The target is 30S ribosomal protein S24e from a Euryarchaeota archaeon.

Target sequence: MEILERKDNPLLNRVEIKFVWNHPGEGTPTRKDMVIAAAKSEPNADKNLTYIKDVRTVFGKGRTEGYALIYADKASASIEPDYVSDRHKGLFGEPNEGDGE

Starting antibody Fv, numbered sequentially along each chain: VH: QVQLVQSGGEVKKPGASVKVSCKASGYNIGDHVMSWVRQAPGQGLEWMGWILENYGLTKYAQKVQGRVSMTIDTHTSTANMELRSLRSDDTAVYYCAKDLLYLELKGGDYGEAVWGQGTTVTVSS VL: DVVMTQSPLSLPVTLGQPASISCRSSQSLQDLGGDTLLSWFQQRPGQSPRRLIYKASNRDSGVPDRFSGSGSGTDFTLKISRVEAEDVGVYYCMQYSDAPVTFGGGTKVEIK

Predicted starting complex, target first:
């Protein structure tokens, strides 16, 4: 993963990154792969507070571009819309949806 | 119908505190961003901060950090902004504003921006 | 702080004629997901502000179609295609791409 742009957003307590992943001759990276890599790009980032958005793959070039949000804490991360947070549920732990209630 | 109704105007001396209240109706006050904006006489708009109660988030403008407290009482559907250590340059109309920032929030419907009627706070010696 | 510069400061217009208000930011208001974090507000004399436009170009509910917003990056425009008497007031742009949230200095629209 290569970081194209990085922006601090102190209003929303997050870091915003635009990235590219070059994978010529390989499969497209998974959401989990991209979350791990984005979190590694930031000091003290929590992969459970990292969200991948707007992923686009350029076929024929083995190139995937995307947008990542890295929140400082759980309270700040809770502002993410359900359609985003739902795509990230269960990436790094036991699924909770429907198990407790 | 969403409405924000603010408390009445106040006259204060320098060094005092003021609490401006903002009563919301027509929506769940804790699920939407409540912003506070002030306007000095003949001047433009100045953002003071926001609170998102049900998500445990509060952000204050640096200029008023340390003097301002923003709270929400979800039982009474009321937002409060307290400004302490008042100075003459705090004289302004103070507004509460629902959804001033256009944000898509977890589990919630996006609502229309709504402003209170304003509360005039005059700080004079 | 992101500085929001509006021009003109005062805009006398003739009823039925178009009006155009400029807003420039000191840095890009586009988030990395492609959204533009700029809104336009109208404040009629003696009233609270009202949001007209969100995300640079989207009209809020109930806003007449004579209002339109355009622009991206750092340069934004609010247009009124045919000014009506009720359009008198001060117009503000606002950014929320960075803290603190900041407003432009305002553009006063008045009838000649």
């Amino acid at each position: 993963m290569e970081i194209l742009e990085r922006k601090d957003n102190p209003l929303l307590n997050r870091v915003e990154i635009k990235f590219v992943w070059n994978h010529p001759g390989e499969g497209t990276p998974t959401r989990k792969d991209m979350v791990i890599a984005a979190a590694k790009s930031e000091p003290n980032a929590d992969k459970n507070l990292t969200y991948i958005k707007d992923v686009r793959t350029v076929f024929g070039k083995g190139r995937t571009e995307g947008y990542a949000l890295i929140y400082a804490d759980k309270a700040s991360a809770s502002i993410e819309p359900d359609y985003v947070s739902d795509r990230h549920k269960g990436l790094f732990g036991e699924p909770n949806e429907g198990d407790g209630e | 119908q969403v409405q924000l109704v603010q408390s009445g105007g106040e006259v204060k001396k320098p060094g005092a505190s003021v609490k401006v209240s903002c009563k919301a109706s027509g929506y769940n006050i804790g699920d939407h961003v409540m912003s506070w904006v002030r306007q000095a006489p003949g001047q433009g708009l100045e953002w003071m901060g926001w609170i998102l109660e049900n998500y445990g988030l509060t952000k204050y403008a640096q200029k008023v950090q340390g003097r301002v407290s923003m709270t929400i009482d979800t039982h009474t559907s009321t937002a409060n902004m307290e400004l302490r250590s008042l100075r003459s340059d705090d004289t302004a109309v103070y507004y509460c504003a629902k959804d001033l920032l256009y944000l898509e929030l977890k589990g919630g419907d996006y609502g229309e921006a709504v402003w209170g009627q304003g509360t005039t706070v005059t700080v004079s010696s | 702080d992101v500085v929001m510069t509006q021009s003109p400061l005062s805009l006398p217009v003739t009823l039925g004629q178009p009006a155009s208000i400029s807003c420039r930011s000191s840095q890009s208001l586009q988030d990395l997901g492609g959204d533009t974090l700029l809104s336009w507000f109208q404040q009629r004399p003696g009233q609270s502000p009202r949001r007209l436009i969100y995300k640079a170009s989207n009209r809020d509910s109930g806003v007449p179609d004579r209002f339109s917003g355009s622009g991206s990056g750092t340069d934004f425009t609010l247009k009124i295609s045919r000014v009506e008497a009720e359009d008198v007031g001060v117009y503000y742009c606002m950014q929320y791409s960075d803290a603190p949230v900041t407003f432009g200095g305002g553009t006063k629209v008045e009838i000649k």

All structures and outcomes here are computed predictions, not measurements.

Q: Heavy-chain L105, in CDR-H3, rests against target I79. What does L105K do?

A: Predicted binding is reduced, and the model cannot place the variant reliably. A charged lysine is probably a poor substitute for leucine beside a nonpolar isoleucine. The starting sequence remains the working design.

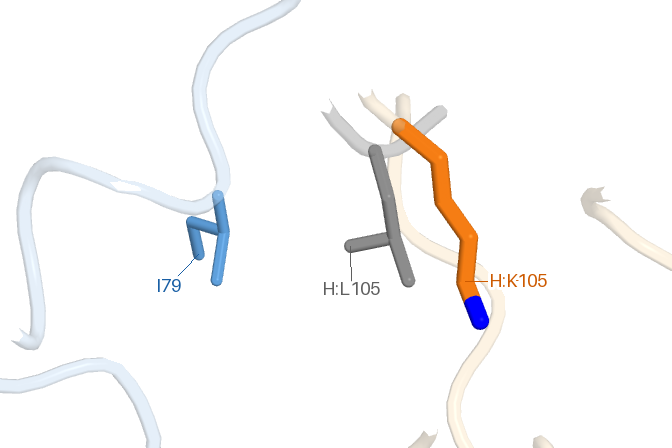
Heavy-chain L105K beside target I79, with the old side chain in gray, the new one in orange and the target in blue. Each close-up shows one of several predicted models, with close polar atoms joined by dashes; the text goes by what most predictions agree on, which may be fewer bonds.

Q: What about heavy-chain L101T+K106Y with light-chain D31S+V101F? Light-chain V101 sits against target L11, which heavy-chain L101 only grazes. Heavy-chain K106 skims target I79 through D82, and light-chain D31 brushes target E16 and Y67.

A: This variant underperforms in silico and is dropped. Its binding geometry is uncertain. Phenylalanine might crowd target L11, but no single change can be blamed.

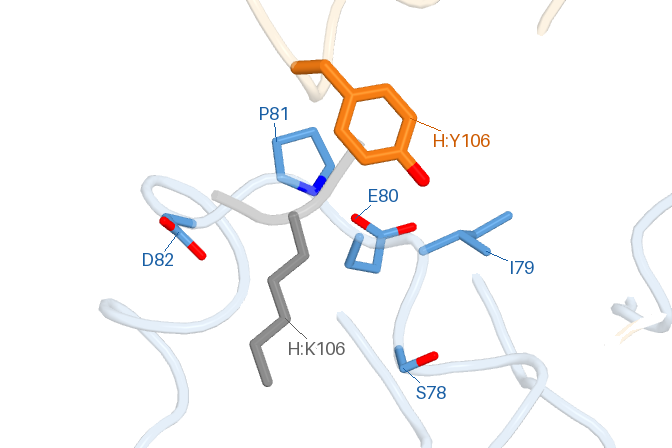
Heavy-chain K106Y, overlaid on the earlier design's pose, near target S78 through D82.

Q: Light-chain D98 lightly touches target P10 and L11, and heavy-chain K106 lies at the edge of target I79 through D82. What if both turn nonpolar, through heavy-chain K106L and light-chain D98I?

A: The pair is predicted to bind worse and is set aside. No dependable structure explains why, though these peripheral positions may be too exposed to suit greasy side chains.

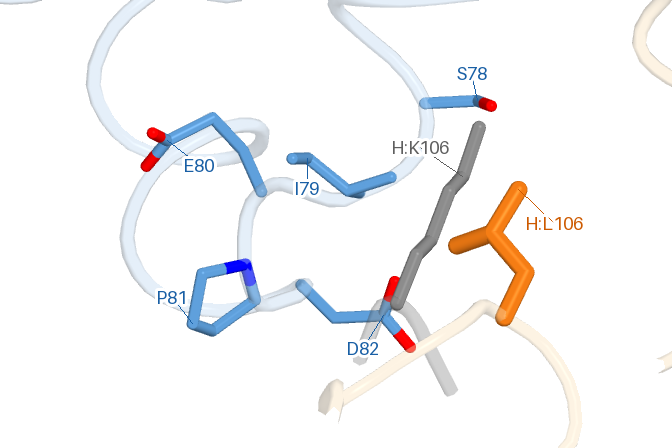
Heavy-chain K106L alongside target S78 through D82.

Q: Light-chain A99, in CDR-L3, meets target P10 and L11 with its small side chain. How does A99L fare?

A: It outperforms the start in silico and becomes the working design. Leucine touches the same target residues, so the likely gain is fuller coverage of the nonpolar surface of this loop. Because the change comes alone, the credit is its own.

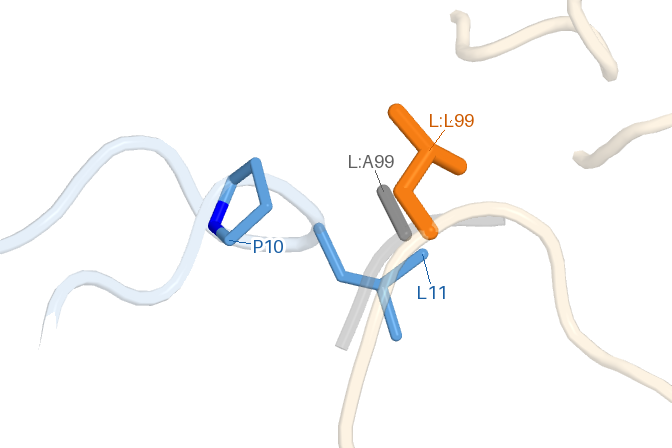
Light-chain A99L with target P10 and L11.

Q: Heavy-chain K106 now forms a salt bridge with target D82 and lies against target I79, their backbones hydrogen-bonded. Light-chain L32, in CDR-L1, spans target strand residues E5, R6, K7, E16, I17 and Y67. What follows from heavy-chain K106R with light-chain L32F?

A: By the model, this variant is less likely to bind, so it is not kept. Phenylalanine adds contact with target K18 and a backbone hydrogen bond to target E16, and light-chain D98 settles against target P10. Arginine still touches target D82 but loses the salt bridge and the hold on I79. Those losses plausibly outweigh the gains, although the changes are not separated.

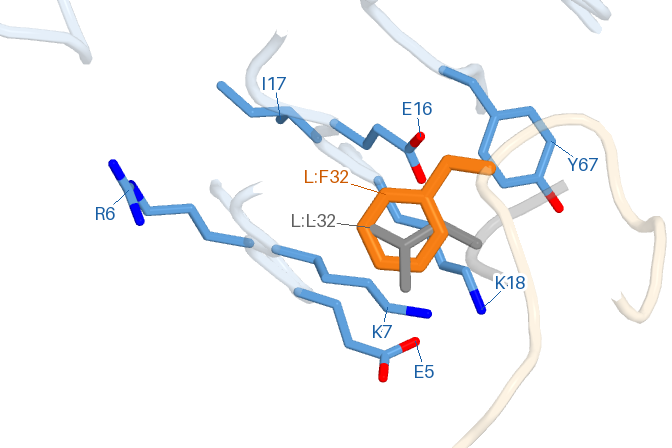
Light-chain L32F among target E5, K7, E16, K18 and Y67.

Q: How does heavy-chain Y55T+L103M with light-chain D31Y+L32K compare? Heavy-chain Y55 leans on target S78 and I79, and heavy-chain L103 just reaches target L12. Light-chain D31 sits near the similarly charged target E16, while light-chain L32 covers the strands.

A: Predicted binding is greatly reduced, no trustworthy pose emerges, and the working design stands. Threonine may be too short to reach the target helix, or lysine may suit the strands poorly, but the cause is unresolved.

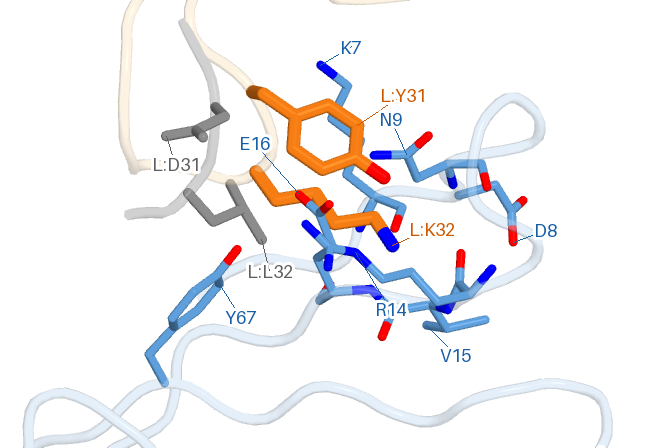
Light-chain D31Y+L32K, overlaid on the earlier design's pose, near target K7, R14, E16 and Y67.

Q: In CDR-H2, heavy-chain W50 presses on target L11, and heavy-chain K59 hydrogen-bonds to target N13 and the backbone of P10. Heavy-chain L101 grazes target L11, and light-chain L32 lies on the strands. What comes of heavy-chain W50V+K59Y+L101I with light-chain L32Y?

A: The variant underperforms by a wide margin in silico and is discarded. Its placement is unreliable. Shrinking the tryptophan could uncover target L11, and replacing the lysine could remove the hydrogen bonds next to it.

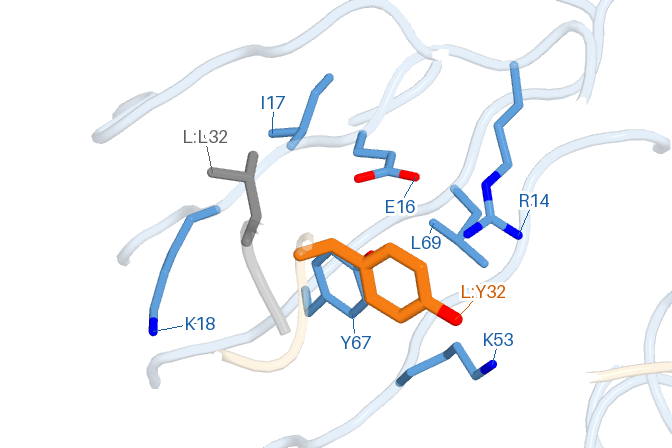
Light-chain L32Y, overlaid on the earlier design's pose, near target E16, I17, K18 and Y67.

Q: Heavy-chain L52 brushes target I79, and heavy-chain L105 contacts target L12 and I79. Light-chain L32 covers the strands, and light-chain L99 covers target P10 and L11. What happens with heavy-chain L52F+L105F and light-chain L32F+L99V?

A: This combination is predicted to bind far worse and is left behind, with no clear docking arrangement. Every replacement is still hydrophobic, which suggests that shape matters: rigid rings may not fit where leucines do, and valine has less reach.

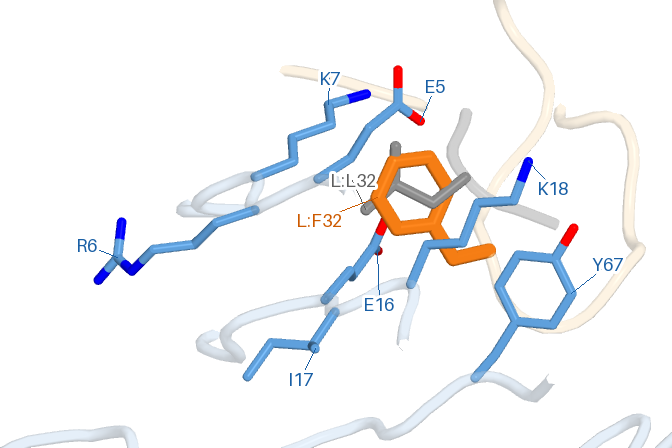
Light-chain L32F with target E5 through K7, E16 through K18, and Y67.

Q: Light-chain D31 neighbors target E16, and light-chain Y96 makes glancing contact with target L11. What is the effect of light-chain D31Y+Y96H?

A: The model finds the variant much less likely to bind and cannot settle on a pose, so neither change stays. Removing the acid near target E16 is not enough here. Tyrosine may be too bulky in its place, or histidine may unsettle CDR-L3.

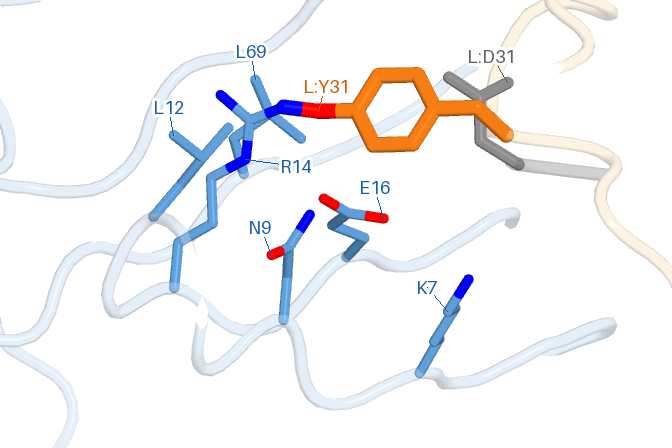
Light-chain D31Y near target K7, N9, R14 and E16.

Q: Light-chain D31E+L32I keeps an acid beside target E16 and an aliphatic side chain on the target strands. Where does that leave things?

A: Predicted binding is essentially unchanged, and the working design stays as it is. Glutamate gains a salt bridge with target R14 but remains close to target E16, so attraction and repulsion may offset each other. Isoleucine trades contact with target R6 for K18 and adds a backbone hydrogen bond to target E16.

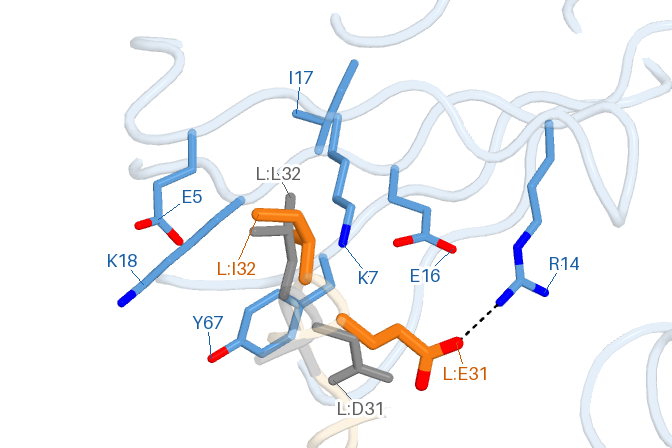
Light-chain D31E+L32I with target K7, R14, E16, K18 and Y67.

Q: Heavy-chain L57 nestles against target helix residues A75 and S76, and light-chain D31 still faces target E16. How does heavy-chain L57Y with light-chain D31K perform?

A: It underperforms heavily in silico and is not adopted. Lysine might be expected to complement target E16, but there is no credible structure to show such a pairing. Either its length or the tyrosine's bulk against the helix could be responsible.

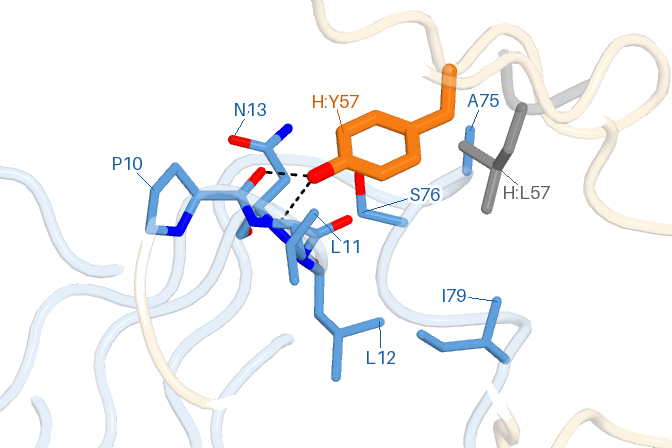
Heavy-chain L57Y near target N13, A75, S76 and I79.

Q: What about heavy-chain K59L+L101V with light-chain Y96F+D98I? Heavy-chain K59 hydrogen-bonds to target P10 and N13. Heavy-chain L101 and light-chain Y96 skim target L11, and light-chain D98 skims target P10.

A: Predicted binding is sharply reduced, the pose is uncertain, and the changes are dropped. A leucine side chain cannot donate lysine's hydrogen bonds. That fits the earlier variant containing heavy-chain K59Y, though neither variant isolates this position.

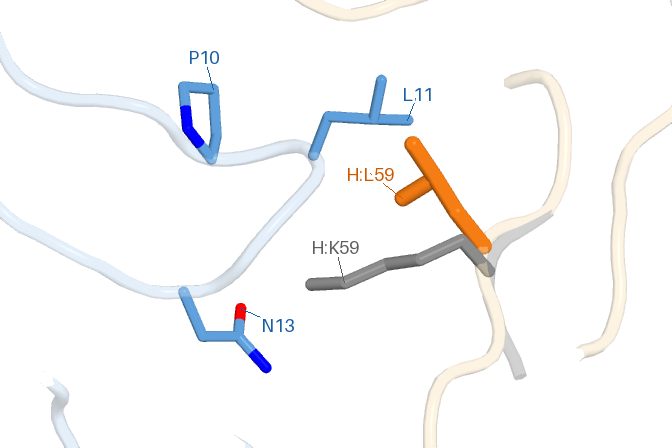
Heavy-chain K59L, overlaid on the earlier design's pose, with target P10, L11 and N13.

Q: In the heavy chain, L52 grazes target I79, E53 has no consistent target contact, and Y55 rests on target S78 and I79. Light-chain D31 remains near target E16. What results from heavy-chain L52M+E53Q+Y55H with light-chain D31S?

A: The variant is predicted to bind far better and becomes the working design. Histidine keeps the tyrosine's contacts and adds hydrogen bonds to the side chain and backbone of target S78. Serine only brushes target E16, probably easing repulsion without adding bulk. Methionine lightly touches target L12 and I79, while glutamine finds no steady partner. Histidine and serine are the likeliest contributors, but this variant cannot divide the credit, and light-chain D31S also appears in an earlier combination that underperforms.

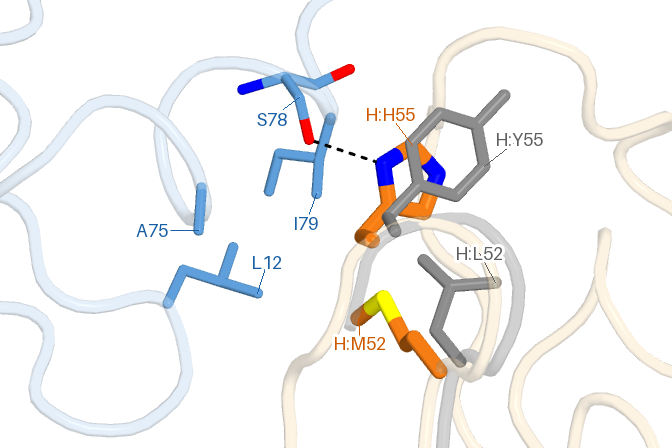
Heavy-chain L52M+Y55H with target L12, A75, S78 and I79.

Q: Heavy-chain K106 has its salt bridge to target D82, plus contact and a backbone hydrogen bond with target I79. What does K106G do on its own?

A: Binding becomes much less likely, by the model, so lysine stays. Glycine makes only faint contact with target I79 through D82. The salt bridge disappears, and so does the backbone hydrogen bond, even though glycine could in principle form it. The lysine side chain probably helps hold the loop in position as well as supplying charge.

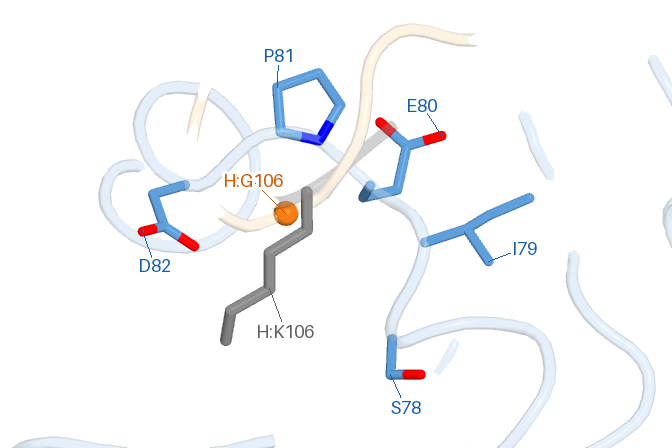
Heavy-chain K106G beside target S78 through D82.

Q: Heavy-chain H55 lies against target S78 and I79 and hydrogen-bonds to S78. What if H55Y restores the original tyrosine?

A: The reversal underperforms in silico, and histidine is retained. Tyrosine touches the same residues without the hydrogen bonds, and a new contact between heavy-chain W50 and target L12 does not compensate. This isolates a benefit of histidine, probably because its smaller ring puts nitrogens within reach of target S78.

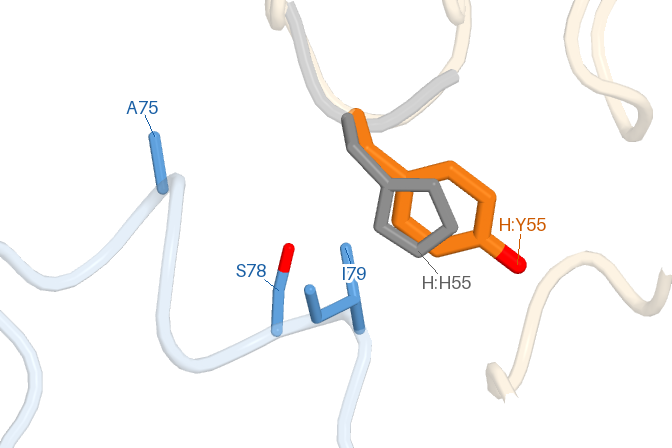
Heavy-chain H55Y with target A75, S78 and I79.

Q: Heavy-chain M52 lightly touches target L12 and I79, and heavy-chain L103 just reaches target L12. How does heavy-chain M52L+L103I fare?

A: Predicted binding is improved, and both changes join the working design. Isoleucine sits firmly against target L12, while the restored leucine only grazes target I79. Heavy-chain L101 now closes onto target L11, and heavy-chain K106 gains a backbone hydrogen bond with target D82 while losing its packing against I79. Isoleucine's branching near the backbone may reseat CDR-H3, though neither change is tested alone.

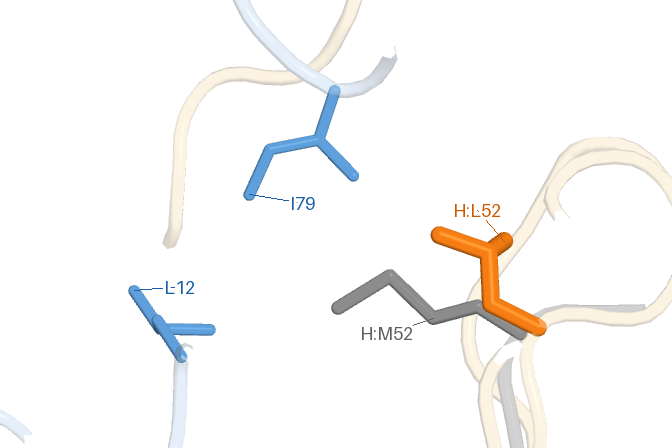
Heavy-chain M52L near target L12 and I79.

The best design overall carries heavy-chain E53Q+Y55H+L103I and light-chain D31S+A99L. It is predicted to bind far better than the start, and its interface is modelled with confidence.

Final sequence: VH: QVQLVQSGGEVKKPGASVKVSCKASGYNIGDHVMSWVRQAPGQGLEWMGWILQNHGLTKYAQKVQGRVSMTIDTHTSTANMELRSLRSDDTAVYYCAKDLLYIELKGGDYGEAVWGQGTTVTVSS VL: DVVMTQSPLSLPVTLGQPASISCRSSQSLQSLGGDTLLSWFQQRPGQSPRRLIYKASNRDSGVPDRFSGSGSGTDFTLKISRVEAEDVGVYYCMQYSDLPVTFGGGTKVEIK

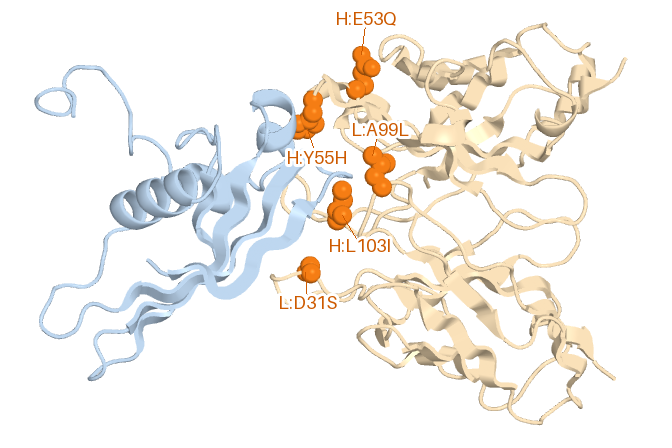
The whole final complex, with the target in pale blue, the binder in pale orange and the side chains that differ from the start as orange spheres.

The predictions favor a binder that surrounds the target's P10, L11 and L12 loop with well-fitted nonpolar side chains. Heavy-chain W47, W50, L101 and I103 and light-chain L99 and V101 do this, with the clearest evidence for leucine over alanine at light-chain 99. Beside them, heavy-chain K59 supplies hydrogen bonds to target P10 and N13.

Along target A75 through Y83, the model prefers specific polar partners: histidine at heavy-chain 55 for target S78, and lysine at heavy-chain 106 for target D82. Single changes support both. Heavy-chain L57 and L105 add nonpolar contact, and heavy-chain E104, never varied, hydrogen-bonds to target Y83. On the target strands, combined changes point more tentatively to an aliphatic residue at light-chain 32 and a small, neutral one at light-chain 31, near target E16.

The predictions argue against putting lysine at heavy-chain 105 or replacing heavy-chain K106, and, less directly, against replacing heavy-chain K59. Every variant that swaps an interface leucine for an aromatic ring also underperforms in silico, though always alongside other changes. On this surface, fit and well-placed polar groups appear to count for more than added bulk.